Nanobody variants against a protein-tyrosine-phosphatase from Arachnida

The target, an arachnid protein-tyrosine-phosphatase: MGSKRCKSRPKNRYKDIVPYDKSRVILPKCDGIPGSDYINASYVKGASGALAYIAAQGPLPNTVIDFWRMIWVCDVQVVVMACNEKESGKNKCENYWPCKGEIKHYGNISVELIETSQICPDFLVRTLLVKCDSEMRDVYQFHYTSWPDHGIPDTVQPILELVRLMRDCQASETVPIVVHCSAGCGRTGTICAVDFVWACLRQGKLSEDFSLFPNCFRT

The starting nanobody, numbered sequentially along its chain: QVQLQESGGGLVQAGGSLRLSCAASGNPVLANIRGWYRQAPGKEREFVASIYGDTSTDYADSVKGRFTISRDNAKNTVYLQMNSLKPEDTAVYYCAVFRRLSRGYEDAKIYWGQGTQVTVSS

All structures and binding changes described here are computational predictions, not experimental observations.

The first variant changes the binder's V to I at position 29, A to V at 31 and G to S at 53. Predicted binding versus the starting design, our initial reference: far weaker. Binder V29 lies against target S117, I119, V125 and L165, while A31 has no stable partner and G53 only grazes target I114. Each mutation adds bulk, but the variant cannot be placed reliably on the target, so crowding is only a guess.

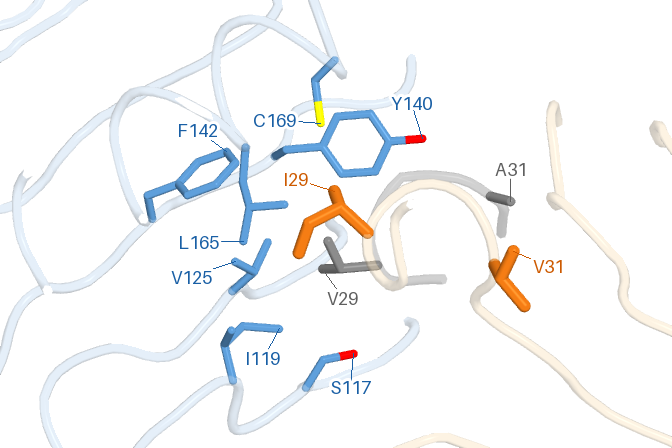
V to I at 29 and A to V at 31, with old side chains gray, new ones orange and target residues, including I119, V125 and L165, blue. Dashes in these pictures mark polar contacts in a single prediction; the description keeps to bonds found in a majority of the models.

With L to Y at position 30, R to G at 99 and S to R at 102, the nanobody is expected to bind much less tightly than the reference. Binder L30 rests on target D168 and C169, R99 lies against target Y140 and hydrogen bonds to the C169 backbone, and S102 skims target D138. No convincing complex emerges. Glycine's lack of a side chain is one plausible cause.

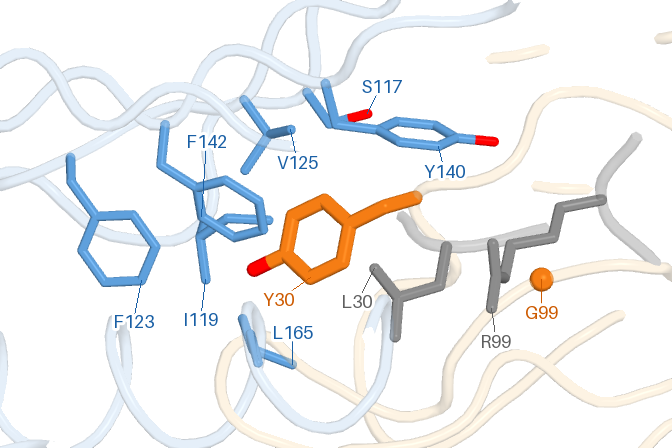
L to Y at 30 and R to G at 99, overlaid on the reference pose near target V125, Y140 and L165.

Introducing Y to S at position 52, R to Y at 99 and E to G at 106 severely impairs modelled binding. Besides replacing R99, this removes binder Y52, which touches target I114 and hydrogen bonds to D138, and binder E106, which meets target Q170 and the A171 backbone. The new contacts are uncertain, but serine is probably too short to stand in for tyrosine.

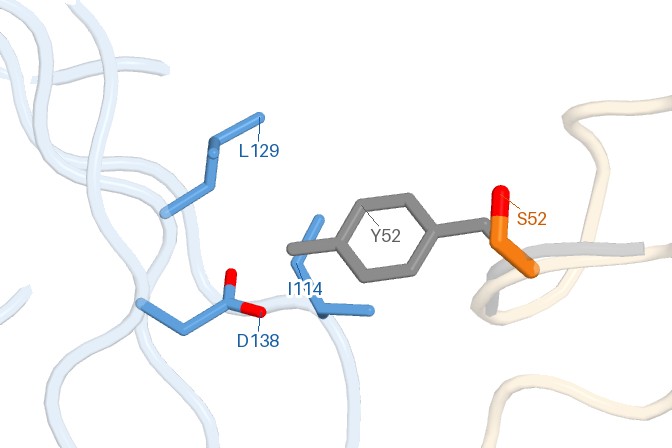
Y to S at 52, superposed on the reference pose beside target I114, L129 and D138.

The variant with N to D at position 32, R to P at 99 and R to Q at 100 is predicted to be a far worse binder than the reference. Binder N32 hydrogen bonds to target D138 and Y140, and binder R100 forms a salt bridge with that same aspartate. The variant has no dependable pose. Adding an acid beside target D138 while removing its positive partner could be costly, as could losing R99.

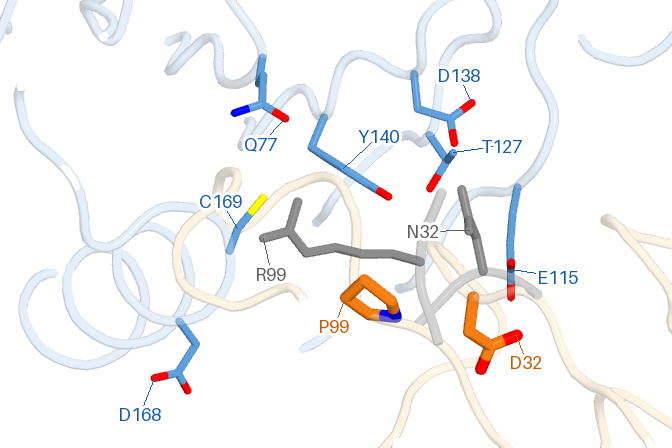
R to P at 99 and N to D at 32, laid onto the reference pose near target D138, Y140 and C169.

Next come V to I at position 29, S to Y at 102 and G to R at 104. Computed binding against the reference: stronger. Binder I29 keeps target V125 but trades S117, I119 and L165 for F142 and C169. Binder Y102 now lies against target R137, and R104 finds no steady partner. Added packing, including an aromatic ring beside arginine, may outweigh the loss of the salt bridge from binder R34 to target E115. All three mutations carry forward as the new reference. Isoleucine at 29, also present in the first variant, appears acceptable in this company.

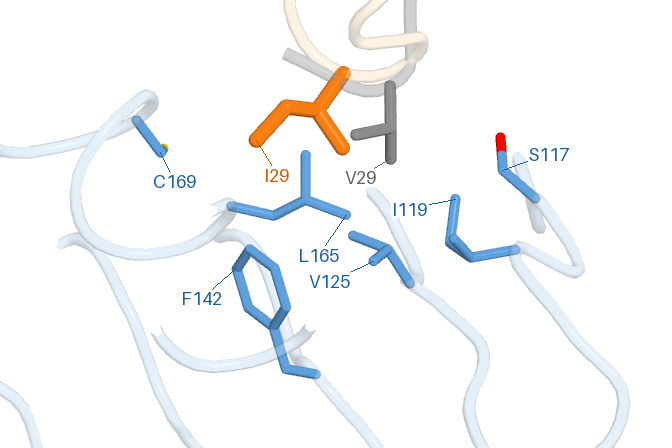
V to I at 29, with target V125, F142 and C169 among the residues shown.

Changing N to R at position 32 and R to G at 103 is expected to leave the nanobody less tightly bound than the reference. Binder N32 hydrogen bonds to target Y140, and binder R103 pairs with target D75 while sitting near the like-charged R137. Any relief of that repulsion seems insufficient to offset the losses, though the variant's placement is unresolved.

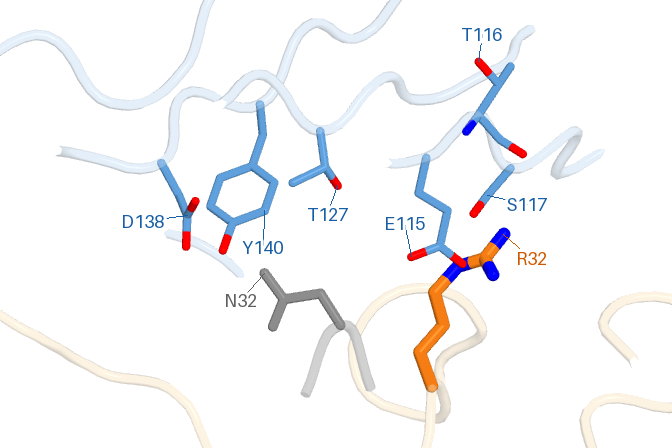
N to R at 32, overlaid on the reference pose near target T127, D138 and Y140.

Together, G to S at position 53, R to G at 103 and E to D at 106 sharply reduce predicted binding. The model settles on no clear arrangement. Glycine cannot keep the salt bridge to target D75, but binder G53 only brushes target I114 and E106 has no stable partner in this reference, so the contacts do not explain the size of the drop.

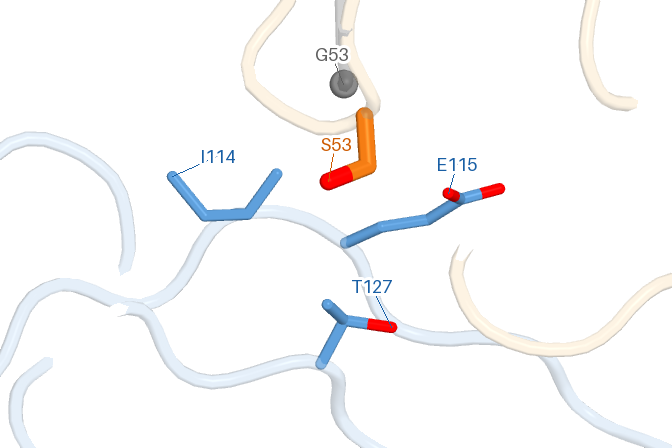
G to S at 53, superposed on the reference pose beside target I114, E115 and T127.

Combining N to R at position 32, G to S at 53 and D to S at 54 gives a worse predicted binder than the reference. Binder D54 forms a salt bridge with target K100, which neutral serine cannot reproduce, and arginine may be too long for the place N32 occupies beside target Y140. Without a reliable pose, both remain inferences.

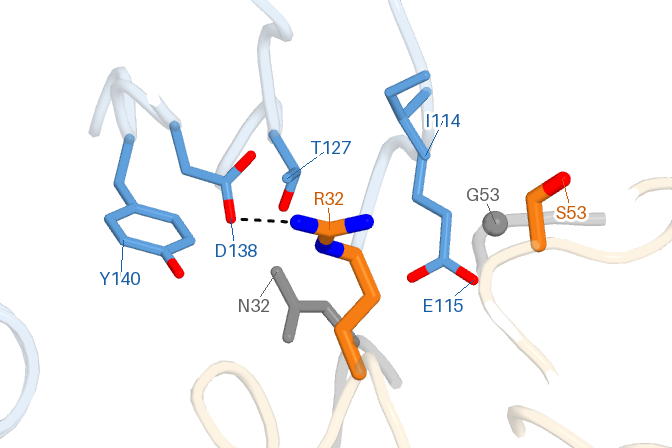
N to R at 32 and G to S at 53, near target I114, D138 and Y140.

Now take just R to G at position 103 and E to D at 106. Modelled binding relative to the reference: weaker. The geometry is again uncertain, and losing the charge pair with target D75 is the likeliest explanation. The drop is smaller than when serine at 53 accompanied this pair, suggesting that glycine suits that spot near target I114 better.

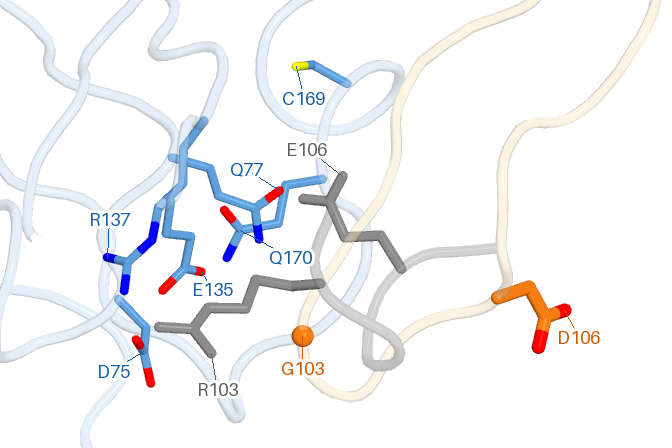
R to G at 103 and E to D at 106, laid onto the reference pose near target D75, R137 and Q170.

A variant carrying Y to S at position 52 and R to G at 103 is expected to hold the target far less tightly than the reference. Binder Y52 sits against target I114 and D138 and hydrogen bonds to the latter. No trustworthy pose results. The penalty exceeds those of the other double mutants with glycine at 103, which points toward the missing tyrosine.

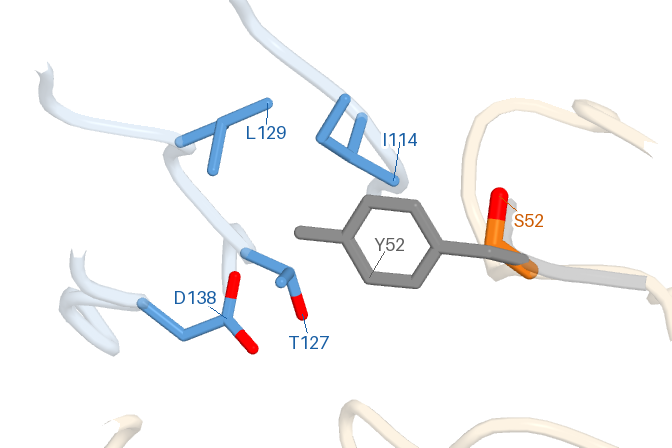
Y to S at 52, overlaid on the reference pose near target I114, L129 and D138.

Putting Y to S at position 52, R to F at 99 and Y to R at 102 into the binder greatly impairs computed binding. Y52 is lost again, and a phenylalanine side chain cannot hydrogen bond to the target's C169 backbone as arginine can. At 102, a positive charge replaces the ring beside target R137 and might be repelled, although the new complex is poorly defined.

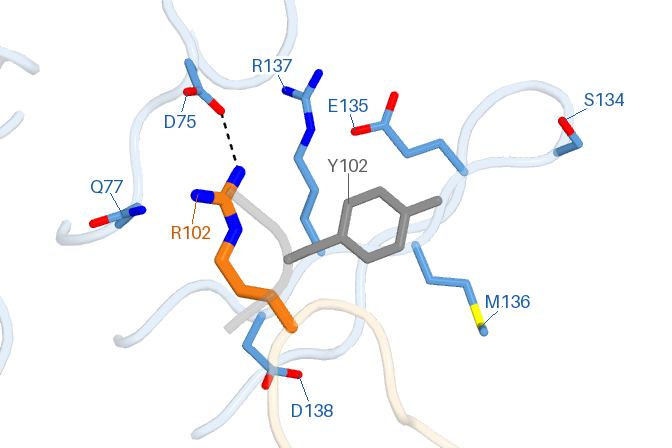
Y to R at 102, with target E135, R137 and D138.

With Y to I at position 52, G to N at 53 and R to K at 99, the nanobody is predicted to be a much poorer binder than the reference. Its position on the target is unclear. Isoleucine is hydrophobic but has no hydroxyl for target D138, asparagine adds bulk near target I114, and lysine keeps the charge without arginine's flat guanidinium group. Any of these could contribute.

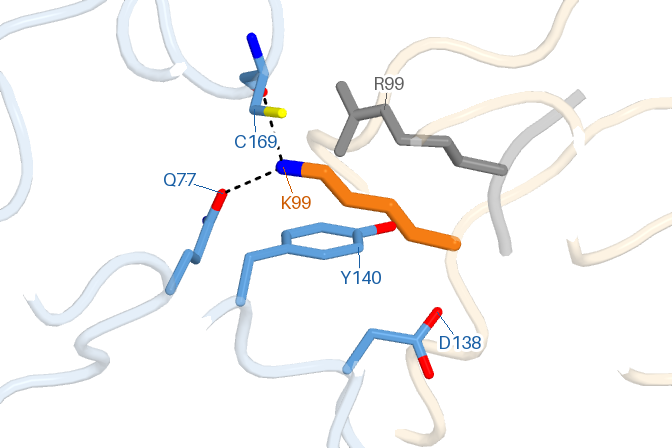
R to K at 99, with target Q77, D138, Y140 and C169.

The next mutations are L to I at position 30 and Y to P at 105. Predicted binding versus the reference: far stronger. Neither L30 nor Y105 has a steady contact in the reference. P105 has none either, but I30 nestles against target V125, Y140 and C169, a largely nonpolar patch suited to a branched aliphatic side chain. The pose also shifts. The backbone of binder P28 hydrogen bonds to target R164, binder R34 regains target E115, and binder R99 hydrogen bonds to the target's D168 backbone. In exchange, binder N27 leaves target L165 and binder I29 leaves target V125 and F142. Proline could help by shaping its loop, so I30 cannot take sole credit. Both mutations carry forward into the new reference.

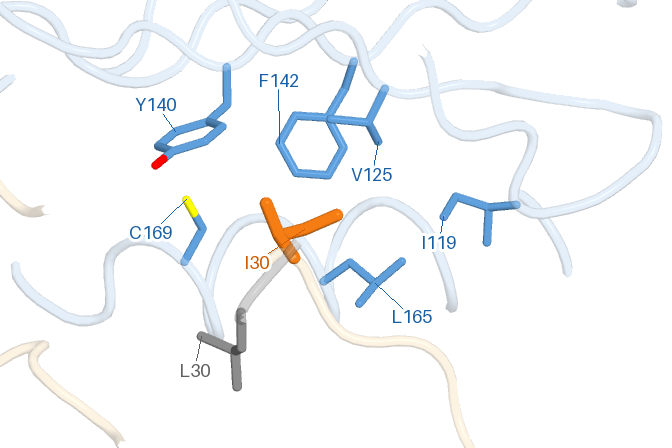
L to I at 30, with target V125, Y140 and C169 among the surrounding residues.

Mutating I to F at position 29, Y to K at 52 and E to T at 106 is expected to loosen binding greatly relative to this reference. Binder I29 now only skims target L165 and D168, and binder E106 grazes target S172, whereas Y52 engages target I114, L129 and D138. No firm pose is found, but a lysine on that partly hydrophobic surface is the natural suspect.

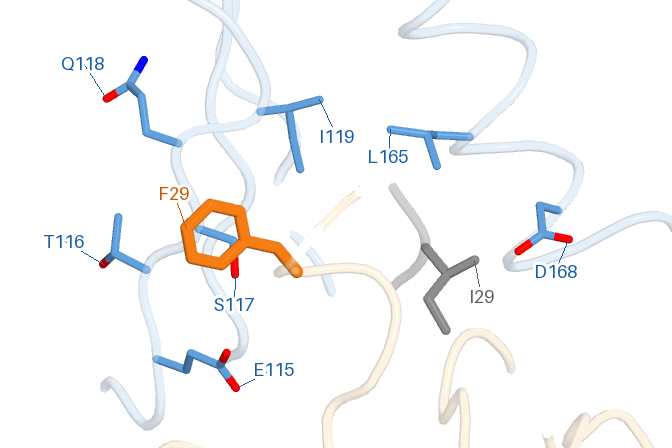
I to F at 29, superposed on the reference pose near target I119, L165 and D168.

Introducing N to R at position 32 and R to K at 34 badly weakens modelled binding. In the reference, N32 hydrogen bonds to target D138 and Y140, and R34 pairs with target E115. Arginine may overfill the first site and lysine may fit the second less well, but the variant's contacts are too uncertain to tell.

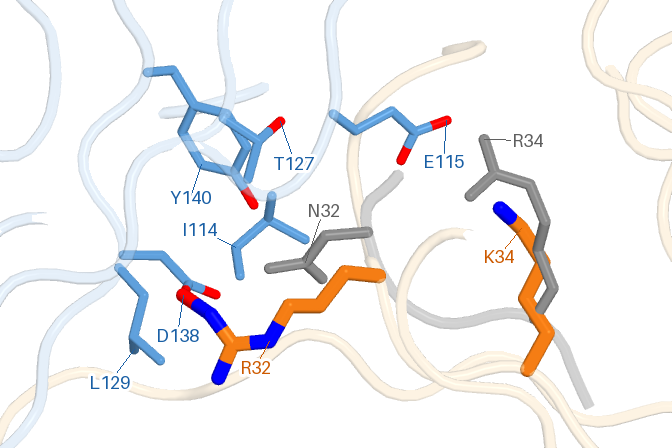
N to R at 32 and R to K at 34, with target E115, D138 and Y140.

The variant with P to K at position 28, Y to I at 52 and R to G at 103 is computed to be a far worse binder than the reference. Binder P28 rests on target I119 with its backbone bonded to R164, where lysine might meet repulsion. Y52 is gone too, as is the salt bridge R103 now makes with target E135. No reliable complex is available to separate these effects.

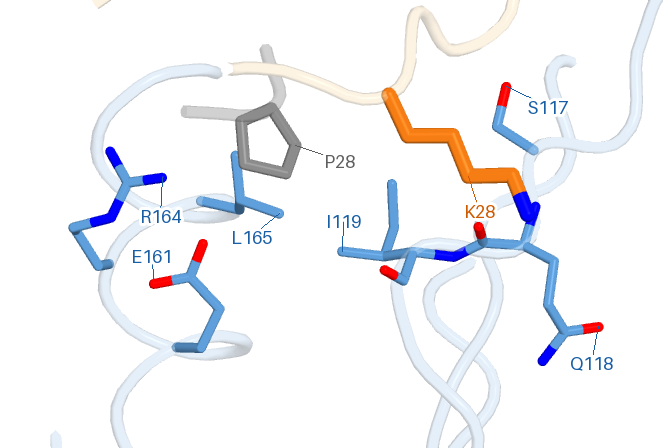
P to K at 28, laid onto the reference pose near target I119, E161 and R164.

The best design overall carries V to I at position 29, L to I at 30, S to Y at 102, G to R at 104 and Y to P at 105. It is predicted to bind far better than the start, with moderate confidence in its modelled interface.

Its sequence: QVQLQESGGGLVQAGGSLRLSCAASGNPIIANIRGWYRQAPGKEREFVASIYGDTSTDYADSVKGRFTISRDNAKNTVYLQMNSLKPEDTAVYYCAVFRRLYRRPEDAKIYWGQGTQVTVSS

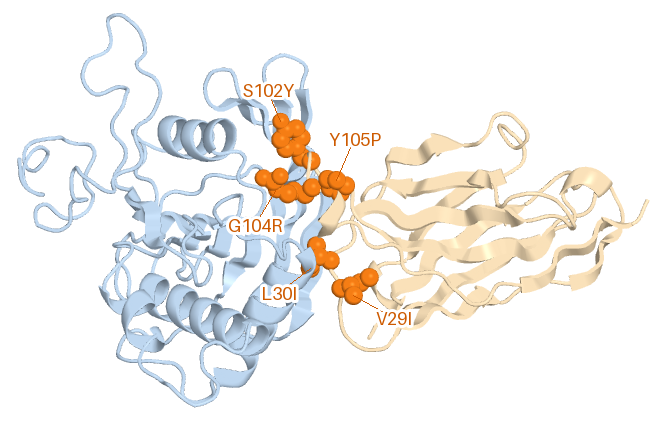
The whole final complex, with the target pale blue, the binder pale orange and side chains that differ from the start as orange spheres.

Against this target, the predictions favor hydrophobic packing supported by matched polar groups. In the binder's CDR1, that means isoleucine at 30 against target V125, Y140 and C169, proline at 28 beside target I119, and a compact neutral amide at 32 for target D138 and Y140. They favor tyrosine at 52, offering a ring to target I114 and L129 and a hydrogen bond to D138, and another at 102 beside target R137. Arginine at 99 combines packing on target Y140 and C169 with a salt bridge to D168.

The other favored charge pairs are binder R34 and R71 with target E115, binder R100 with target D138, binder R103 with target E135, and binder D54 with target K100. Binder R104 and D107 extend the interface to the target loop bearing Q170, A171 and V175. The predictions argue against replacing binder N32, Y52 or R99, enlarging G53, or cutting R103 back to glycine. Every such variant has weaker predicted binding, although each also carries other mutations, so the individual costs remain inferred.